# Nanobody variants against a DUF4145 domain-containing protein

The target, a DUF4145 domain-containing protein from the Terrabacteria group: MDRIEVRTILEASDHQAEWLPVRGLGRRFVDVPHPICDAASEAYACYSIRSYRAAILLARSVIEAVAKDKGLTSGTLSSKIDHLAEVAELPGLLVETAHEIRHLGNEMALGDFVADVTEEECDDVLAFMSSLLQYIYQMPAHLTRYREAREARRANGRDGR

The starting nanobody, numbered sequentially along the chain: QVQLQESGGGLVQAGGSLRLSCAASGHTHSLAAIGWFRQAPGKEREFVGAIRLISGYLSYADSVKDRFTISRDNAKNTVYLEMNNLKPEDTAVYYCAAKKSIYGTSSDINGYDYWGQGTQVTVSS

This is the structural model for those sequences.
């Protein structure tokens, strides 16, 4: 990790602490399409170094990319969320939360944001982003593998009921 | 509408423990946070601690953070305040409150939309 080495070299400060480097700690999103996975991981990396505004803007970009992956390539983010909710049959809680996050992200995009973004607001946004990816990509993929494994076991006839 | 019901209050000796419950009912799936506040006689209502329901993020007032723990039982739609090493200064009516919006800190009393009726905690010396 090259960034860890750079921070360690700047050791004019306290030797006693294991100083965590200014390196984001991303998160793995298995079964999520690569560009979406990378953006989501980067959002968590930003969060880990307290770059909360950047993390929220990336989370908004993840929602856009999910909509695009589901064939929603034009219109406002608001209309994409509504259409995504319909085509993916999203639970109402996820739809409501997506609109709250869209609203927060819009306020941050152009620098007219007056209030500071807090860690807890950002943590909510990233937790929602993770839940959306889990619902849309990860849970369906897991269920598919589970069904295929059970069908293979049944076809082999080795299970004693 | 959301209704909140606190329980678990009572009389306890200093150094003792109590666990408060906040049961939420109604349209609870849109809530962003559950917070605990307290009001001692003659004092303003003050923040004790909160849990953000989407992320699980926990926050506590400095005066309690080594002694109080917030936890959640999603199956029962209930948030708990576990209070340990109680002191006479902890004597107060304890309220749970619910926040609809993800905007703002959990410690801002003005950001809470629904309030319970309160439960009395009395710590004797």
């Amino acid at each position: 990790m090259d960034r860890i080495e750079v921070r360690t070299i700047l050791e004019a400060s306290d030797h006693q602490a294991e100083w965590l480097p200014v390196r984001g700690l991303g998160r793995r999103f298995v079964d999520v399409p690569h560009p979406i996975c990378d953006a989501a991981s980067e959002a968590y990396a930003c969060y880990s170094i307290r770059s909360y505004r950047a993390a929220i803007l990336l989370a908004r970009s993840v929602i856009e990319a999910v909509a695009k992956d589901k064939g929603l390539t034009s219109g406002t983010l608001s209309s994409k969320i509504d259409h995504l909710a319909e085509v993916a049959e999203l639970p109402g809680l996820l739809v409501e939360t997506a609109h709250e996050i869209r609203h927060l992200g819009n306020e941050m995009a152009l620098g007219d944001f007056v209030a500071d973004v807090t860690e807890e607001e950002c943590d909510d946004v990233l937790a929602f982003m993770s839940s959306l990816l889990q619902y849309i990509y990860q849970m369906p993929a897991h269920l598919t593998r589970y069904r295929e494994a059970r069908e293979a076991r049944r076809a082999n006839g080795r299970d004693g009921r | 509408q959301v209704q909140l019901q606190e329980s678990g209050g009572g009389l306890v000796q200093a150094g003792g423990s109590l666990r408060l419950s906040c049961a939420a009912s109604g349209h609870t799936h849109s809530l962003a946070a559950i917070g605990w506040f307290r009001q001692a006689p003659g004092k303003e209502r003050e923040f004790v601690g909160a849990i953000r329901l989407i992320s699980g993020y926990l926050s506590y007032a400095d005066s309690v953070k080594d002694r109080f723990t917030i936890s959640r039982d999603n199956a029962k739609n209930t948030v708990y305040l576990e209070m340990n090493n109680l002191k006479p200064e902890d004597t107060a009516v304890y309220y749970c409150a619910a926040k609809k919006s993800i905007y703002g800190t959990s410690s801002d009393i003005n950001g809470y939309d629904y309030w319970g009726q309160g439960t009395q905690v009395t710590v004797s010396s």

Nothing was tested at the bench, so all structures and effects on binding are computed predictions.

## CDR3 and CDR2 along the acidic helices

I102Y, in CDR3, was predicted to improve binding. The binder's Ile102 had packed against target Glu100, while tyrosine also reached target Ile101 and Asp124. Its broad ring probably bridged surfaces that the smaller isoleucine could not span. This variant became the running best.

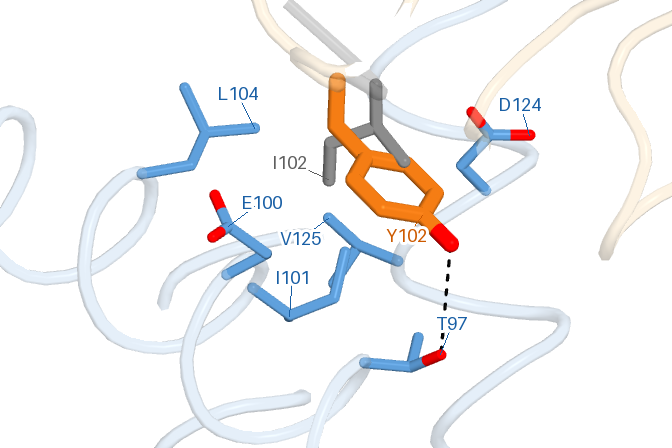
I102Y near target Glu100, Ile101 and Asp124, with the old side chain gray, the new one orange and target residues blue. These views use one predicted model apiece and draw its polar contacts as dashes; a bond that most other predictions lack is treated as absent in the text.

Y57H, in CDR2, left predicted binding essentially unchanged and was not kept. Tyrosine had rested on target Glu119, Glu120 and Asp123. Histidine still lay against both glutamates and hydrogen-bonded to Asp123. Elsewhere, binder Ser59 gained a hydrogen bond to target Glu120 and binder Thr105 left target Thr118, so gains and losses may have cancelled.

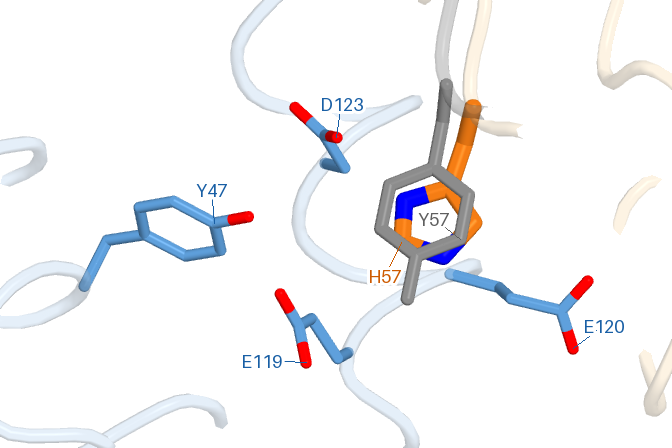
Y57H beside target Glu119, Glu120 and Asp123.

The CDR2 variant S55M was predicted to bind far more weakly. Serine had sat against target Asp123 and hydrogen-bonded to Asp124. With methionine, which is longer and lacks a hydroxyl, no reliable complex emerged, suggesting a need for something small and polar here.

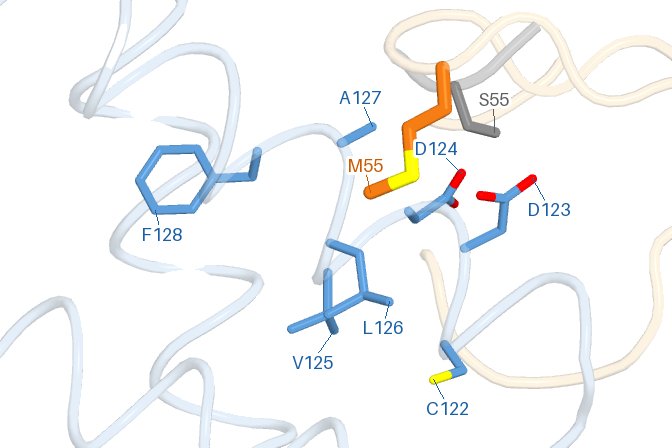
S55M laid onto the earlier pose, near target Asp123, Asp124 and Ala127.

Y102H/T105V, both in CDR3, performed about as well in silico as the running best and was set aside. Histidine retained tyrosine's packing on target Glu100 and Ile101 and hydrogen-bonded to Asp124. Valine touched target Thr118, as threonine had, and added Glu120, to which binder Ser59 also formed a hydrogen bond. Another aromatic ring seemed acceptable at 102, at least in this pairing.

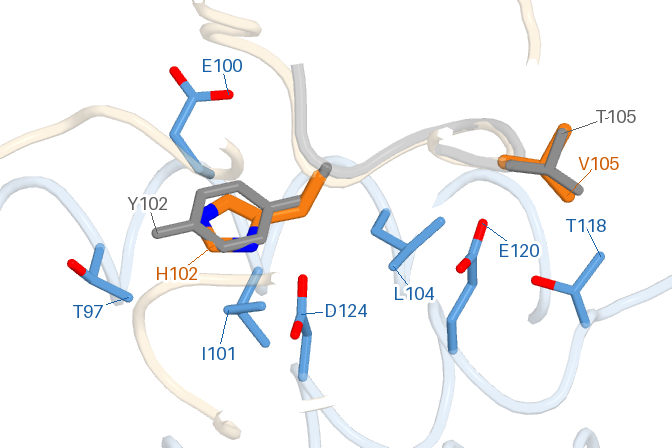
Y102H/T105V with target Glu100, Ile101, Thr118, Glu120 and Asp124.

Y102Q was predicted to impair binding severely. Tyrosine had covered target Glu100, Ile101 and Asp124, whereas the glutamine variant could not be placed with confidence. A flexible amide was apparently a poor substitute for a flat, rigid ring.

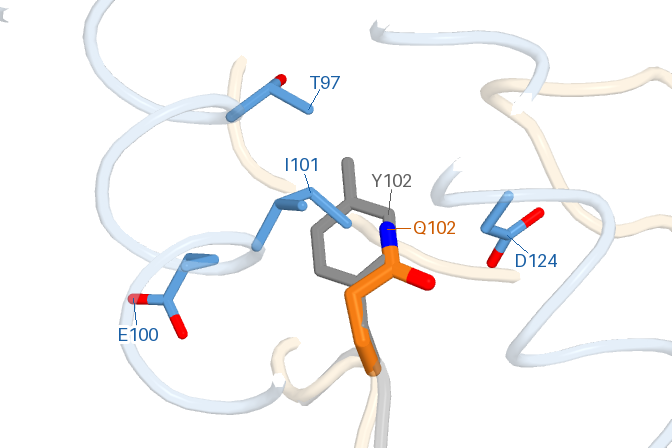
Y102Q superimposed on the earlier pose, beside target Glu100, Ile101 and Asp124.

## CDR2 around target Asp124, and the neighboring loops

R52K/I54K, both in CDR2, underperformed badly in silico. Binder Arg52 had formed salt bridges with target Glu120 and Asp124, and binder Ile54 had packed against target Asp124, Ala127 and Phe128. The variant had no dependable pose. Lysine keeps the charge but lacks arginine's broad hydrogen-bonding group, and at 54 it brings charge to a partly nonpolar patch. Either could have been responsible.

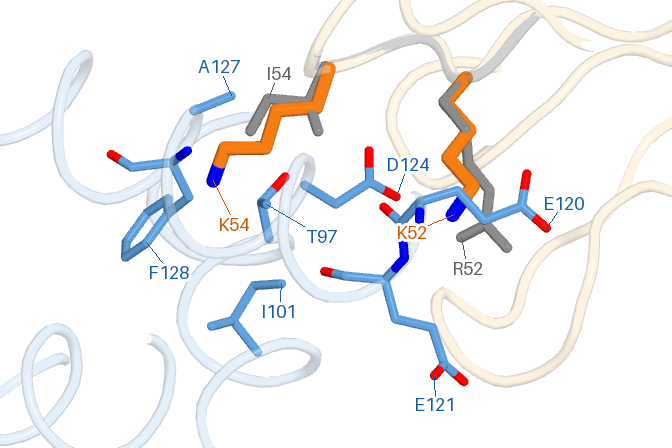
R52K/I54K laid onto the earlier pose, with target Glu120, Asp124, Ala127 and Phe128.

Much weaker binding was predicted for R52H/S55V, whose placement was uncertain. Histidine is shorter than arginine and mostly uncharged, and valine lacks serine's hydroxyl. The pair thus probably gave up both the salt bridges to target Glu120 and Asp124 and the hydrogen bond to Asp124.

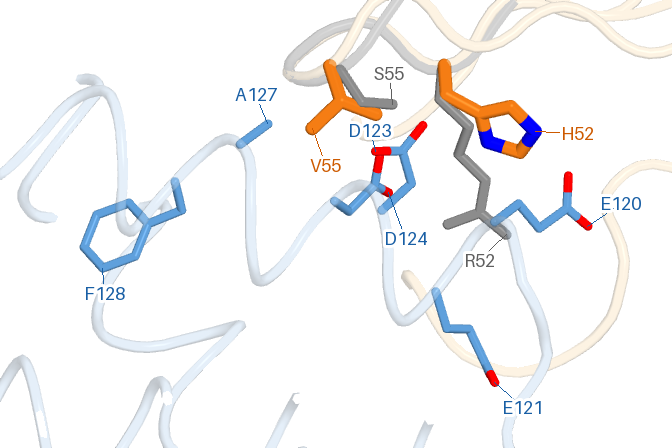
R52H/S55V overlaid on the earlier pose, near target Glu120, Asp123 and Asp124.

I54N/G104R was predicted to impair binding greatly, and yielded no trustworthy complex. Asparagine put a polar group where isoleucine had met target Ala127 and Phe128. In CDR3, Gly104 had hydrogen-bonded through its backbone to target Glu121, a close approach that bulky arginine may have prevented. The two effects could not be separated.

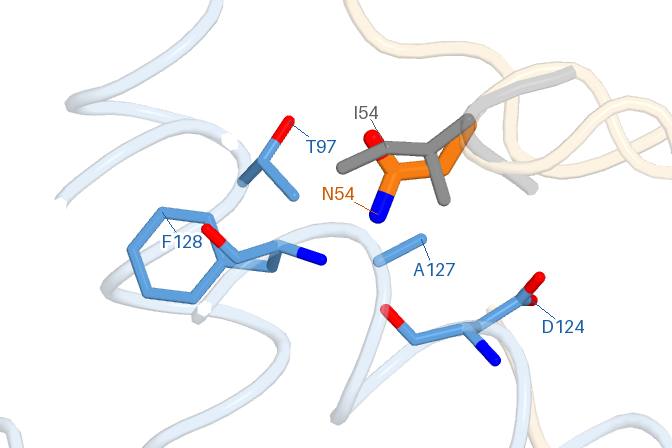
I54N on the earlier pose, beside target Asp124, Ala127 and Phe128.

In silico, S30R/S55T fell far short of the running best and found no convincing pose. Ser30, in CDR1, had only grazed target Glu96, while binder Ser55 had hydrogen-bonded to target Asp124. Threonine retains a hydroxyl, but its extra methyl may have crowded the site. The large arginine could equally have been at fault.

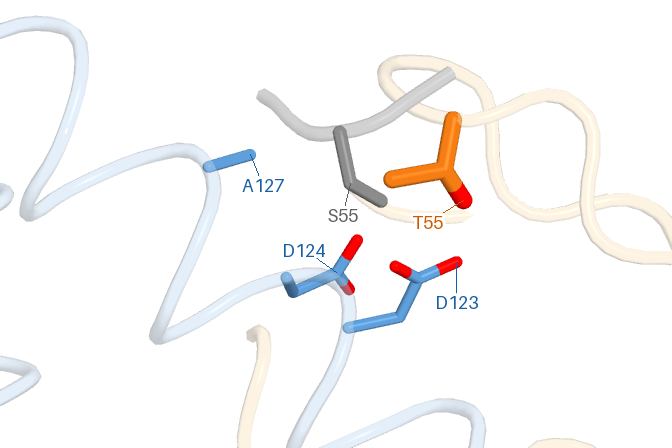
S55T near target Asp123, Asp124 and Ala127.

The CDR3 pair Y102L/S106N was predicted to bind much more weakly, with no reliable geometry. Leucine removed the ring that had spanned target Glu100, Ile101 and Asp124. Binder Ser106 had held target Glu120 with both backbone and side-chain hydrogen bonds, an arrangement the larger asparagine may have disturbed.

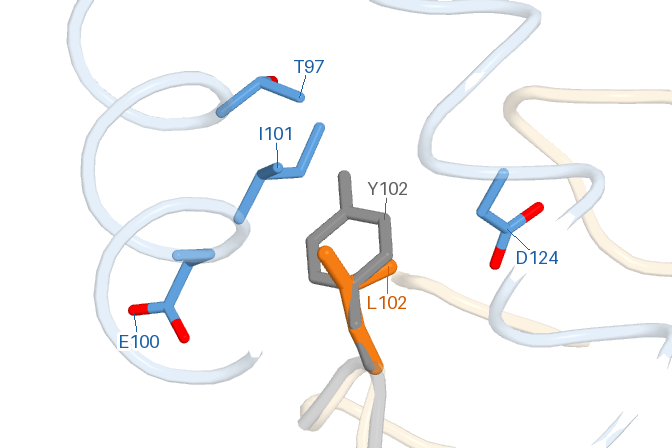
Y102L with target Thr97, Glu100, Ile101 and Asp124.

R52S/S55A heavily underperformed in silico and could not be positioned with any certainty. Serine cannot reproduce arginine's salt bridges to target Glu120 and Asp124, nor alanine the side-chain hydrogen bond to Asp124. Smaller residues were unlikely to clash, so lost polar contacts were the more plausible cause.

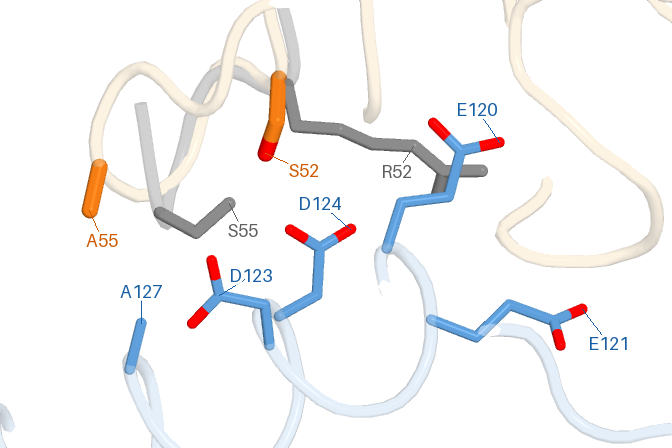
R52S/S55A laid onto the earlier pose, near target Glu120, Asp123 and Asp124.

## Contacts from target Thr97 to Phe128

For Y57N/Y102S, the prediction was far weaker binding. Binder Asn57 hydrogen-bonded to target Asp123 but lacked tyrosine's packing on Glu119 and Glu120. Binder Ser102 touched and hydrogen-bonded to target Asp124 but no longer reached Glu100 or Ile101. New hydrogen bonds apparently could not make up for the surface the rings had covered.

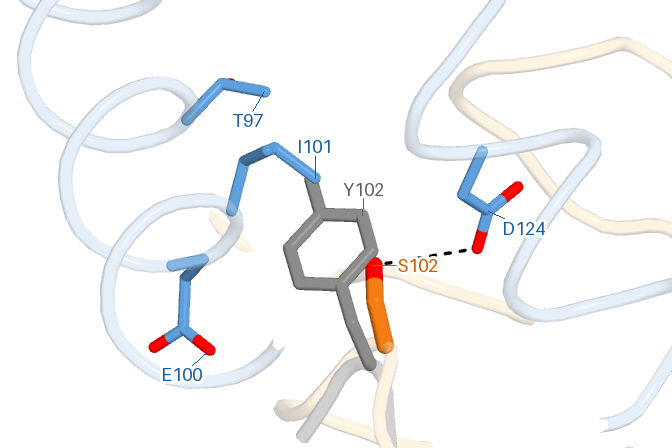
Y102S near target Glu100, Ile101 and Asp124.

I54L/T105R was predicted to bind more tightly and became the running best. Leucine met target Asp124, Ala127 and Phe128 just as isoleucine had, and arginine took over threonine's packing on target Thr118, a loop residue. Binder Ser55 gained a backbone hydrogen bond to target Asp124. Such similar contacts explained little. Added positive charge may have suited the acidic surface, but neither replacement was tried alone.

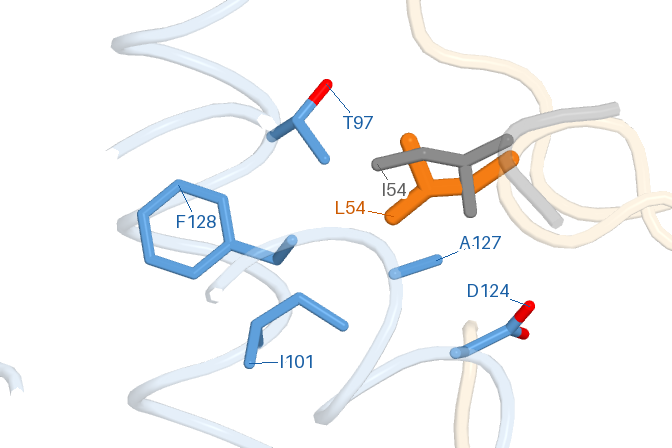
I54L beside target Asp124, Ala127 and Phe128.

Y57N/S106E was predicted to impair binding drastically, leaving no credible pose. Asparagine removed the ring lying over target Glu119, Glu120 and Asp123. Glutamate placed a negative charge where serine had hydrogen-bonded to target Glu120, so repulsion may have added to lost packing.

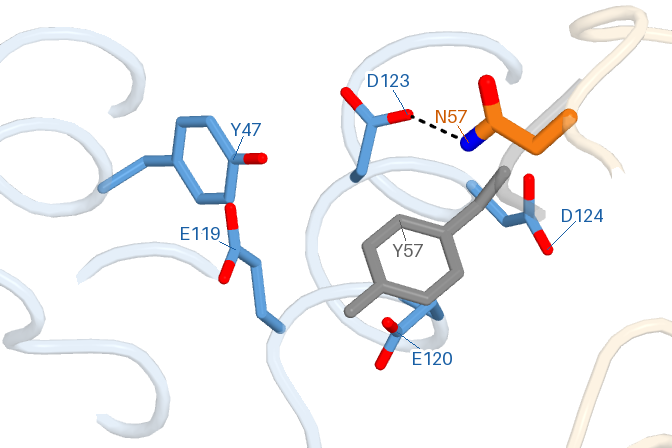
Y57N near target Glu119, Glu120 and Asp123.

Y57H/Y103D outperformed the running best in silico and replaced it. Histidine kept tyrosine's packing on target Glu119, Glu120 and Asp123 and added a hydrogen bond to Asp123. In CDR3, Tyr103 had leaned on target Leu104, whereas aspartate formed a salt bridge with target Arg102, though it also sat near the like-charged Glu121. Binder His29 lost a hydrogen bond to target Glu96, and binder Ser55 lost its backbone bond to target Asp124. Since Y57H alone had been neutral, the salt bridge was a plausible source of the gain, although that comparison involved an earlier design.

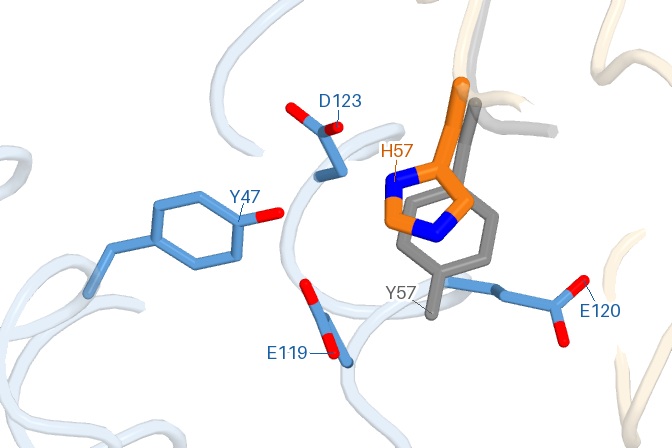
Y57H with target Tyr47, Glu119, Glu120 and Asp123.

Y102L on its own was predicted to bind far more weakly. Tyrosine by then touched target Thr97, Glu100, Ile101 and Asp124, and leucine kept only Glu100 and Asp124. Binder Leu54 also lost target Thr97 and Ala127, and binder His29 lost target Leu93. Hydrogen bonds gained by binder Ser55 and Ser59 did not compensate, suggesting that the ring supported packing beyond its own position.

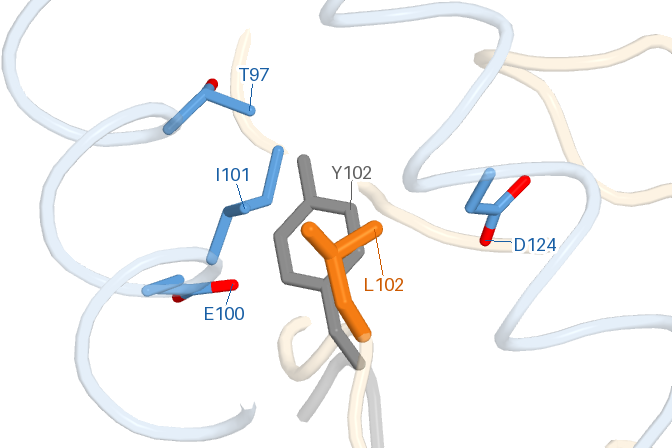
Y102L beside target Thr97, Glu100, Ile101 and Asp124.

## CDR2 facing target Glu120

With R52Y, the design underperformed sharply in silico and had no well-defined pose. Neutral tyrosine could not recreate arginine's salt bridges to target Glu120 and Asp124. This single replacement showed the importance of binder Arg52, which the earlier pairs had only suggested.

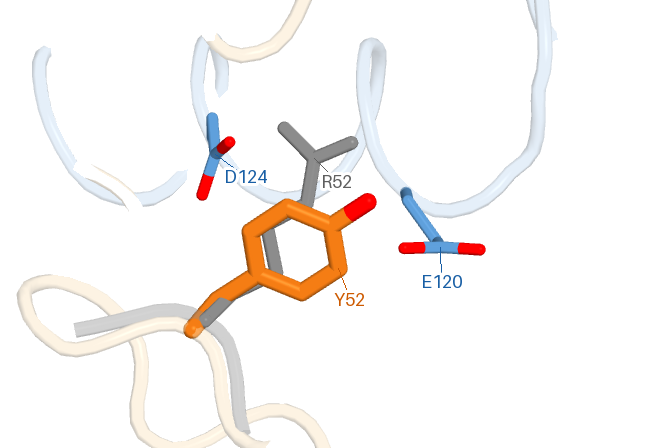
R52Y overlaid on the earlier pose, with target Glu120 and Asp124.

S59Y, in CDR2, was predicted to impair binding substantially. Serine had only brushed target Glu120, while tyrosine packed against it and hydrogen-bonded to Asp123. However, binder Ser55 lost its hydrogen bond to target Asp124, binder Leu54 left target Thr97, and binder His57 left target Glu119. The bulky ring probably made its own contacts by displacing the loop.

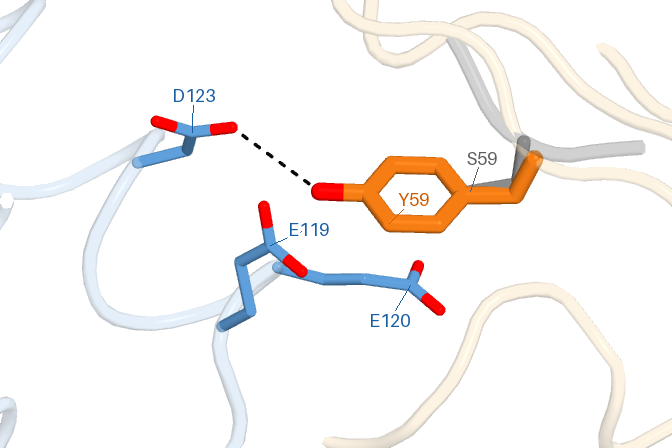
S59Y near target Glu119, Glu120 and Asp123.

## What the target wants from a binder

The best design carried I54L/Y57H/I102Y/Y103D/T105R. It had a confidently modelled interface and was predicted to bind far more tightly than the starting nanobody.

Its sequence: QVQLQESGGGLVQAGGSLRLSCAASGHTHSLAAIGWFRQAPGKEREFVGAIRLLSGHLSYADSVKDRFTISRDNAKNTVYLEMNNLKPEDTAVYYCAAKKSYDGRSSDINGYDYWGQGTQVTVSS

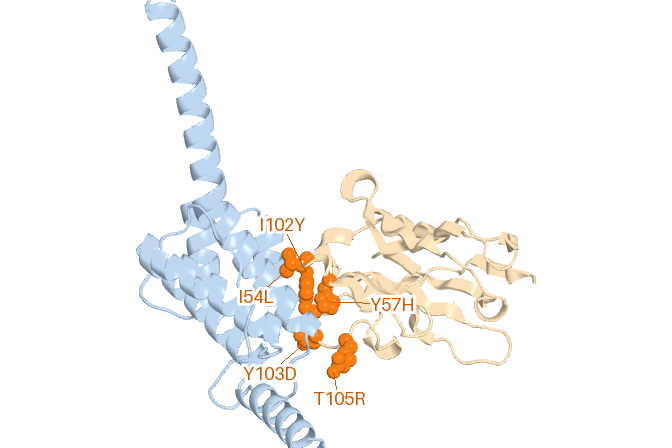
The final complex, with the target pale blue, the binder pale orange and side chains that differ from the start as orange spheres.

The predictions favored a binder anchored on the acidic helix bearing target Glu120 and Asp124. In CDR2, that meant Arg52 bridging both carboxylates, a small Ser55 hydrogen-bonding to target Asp124, leucine or isoleucine at 54 near target Ala127, and histidine or tyrosine at 57 over target Glu119, Glu120 and Asp123.

In CDR3, they favored an aromatic ring at 102, with tyrosine best supported, spanning target Thr97, Glu100, Ile101 and Asp124. Binder Gly104 and Ser106 supplied close hydrogen bonds to target Glu121 and Glu120, respectively. Binder Asp103 facing target Arg102 and binder Arg105 against target Thr118 belonged to the favored design, although each arrived with another replacement.

The predictions argued against replacing binder Arg52, adding bulk at 55 or 59, or giving up the ring at 102. On evidence from paired replacements only, they also disfavored polar residues at 54, asparagine at 57 and larger residues at 104 or 106. An extra hydrogen bond was no reliable gain when it came at the expense of existing packing.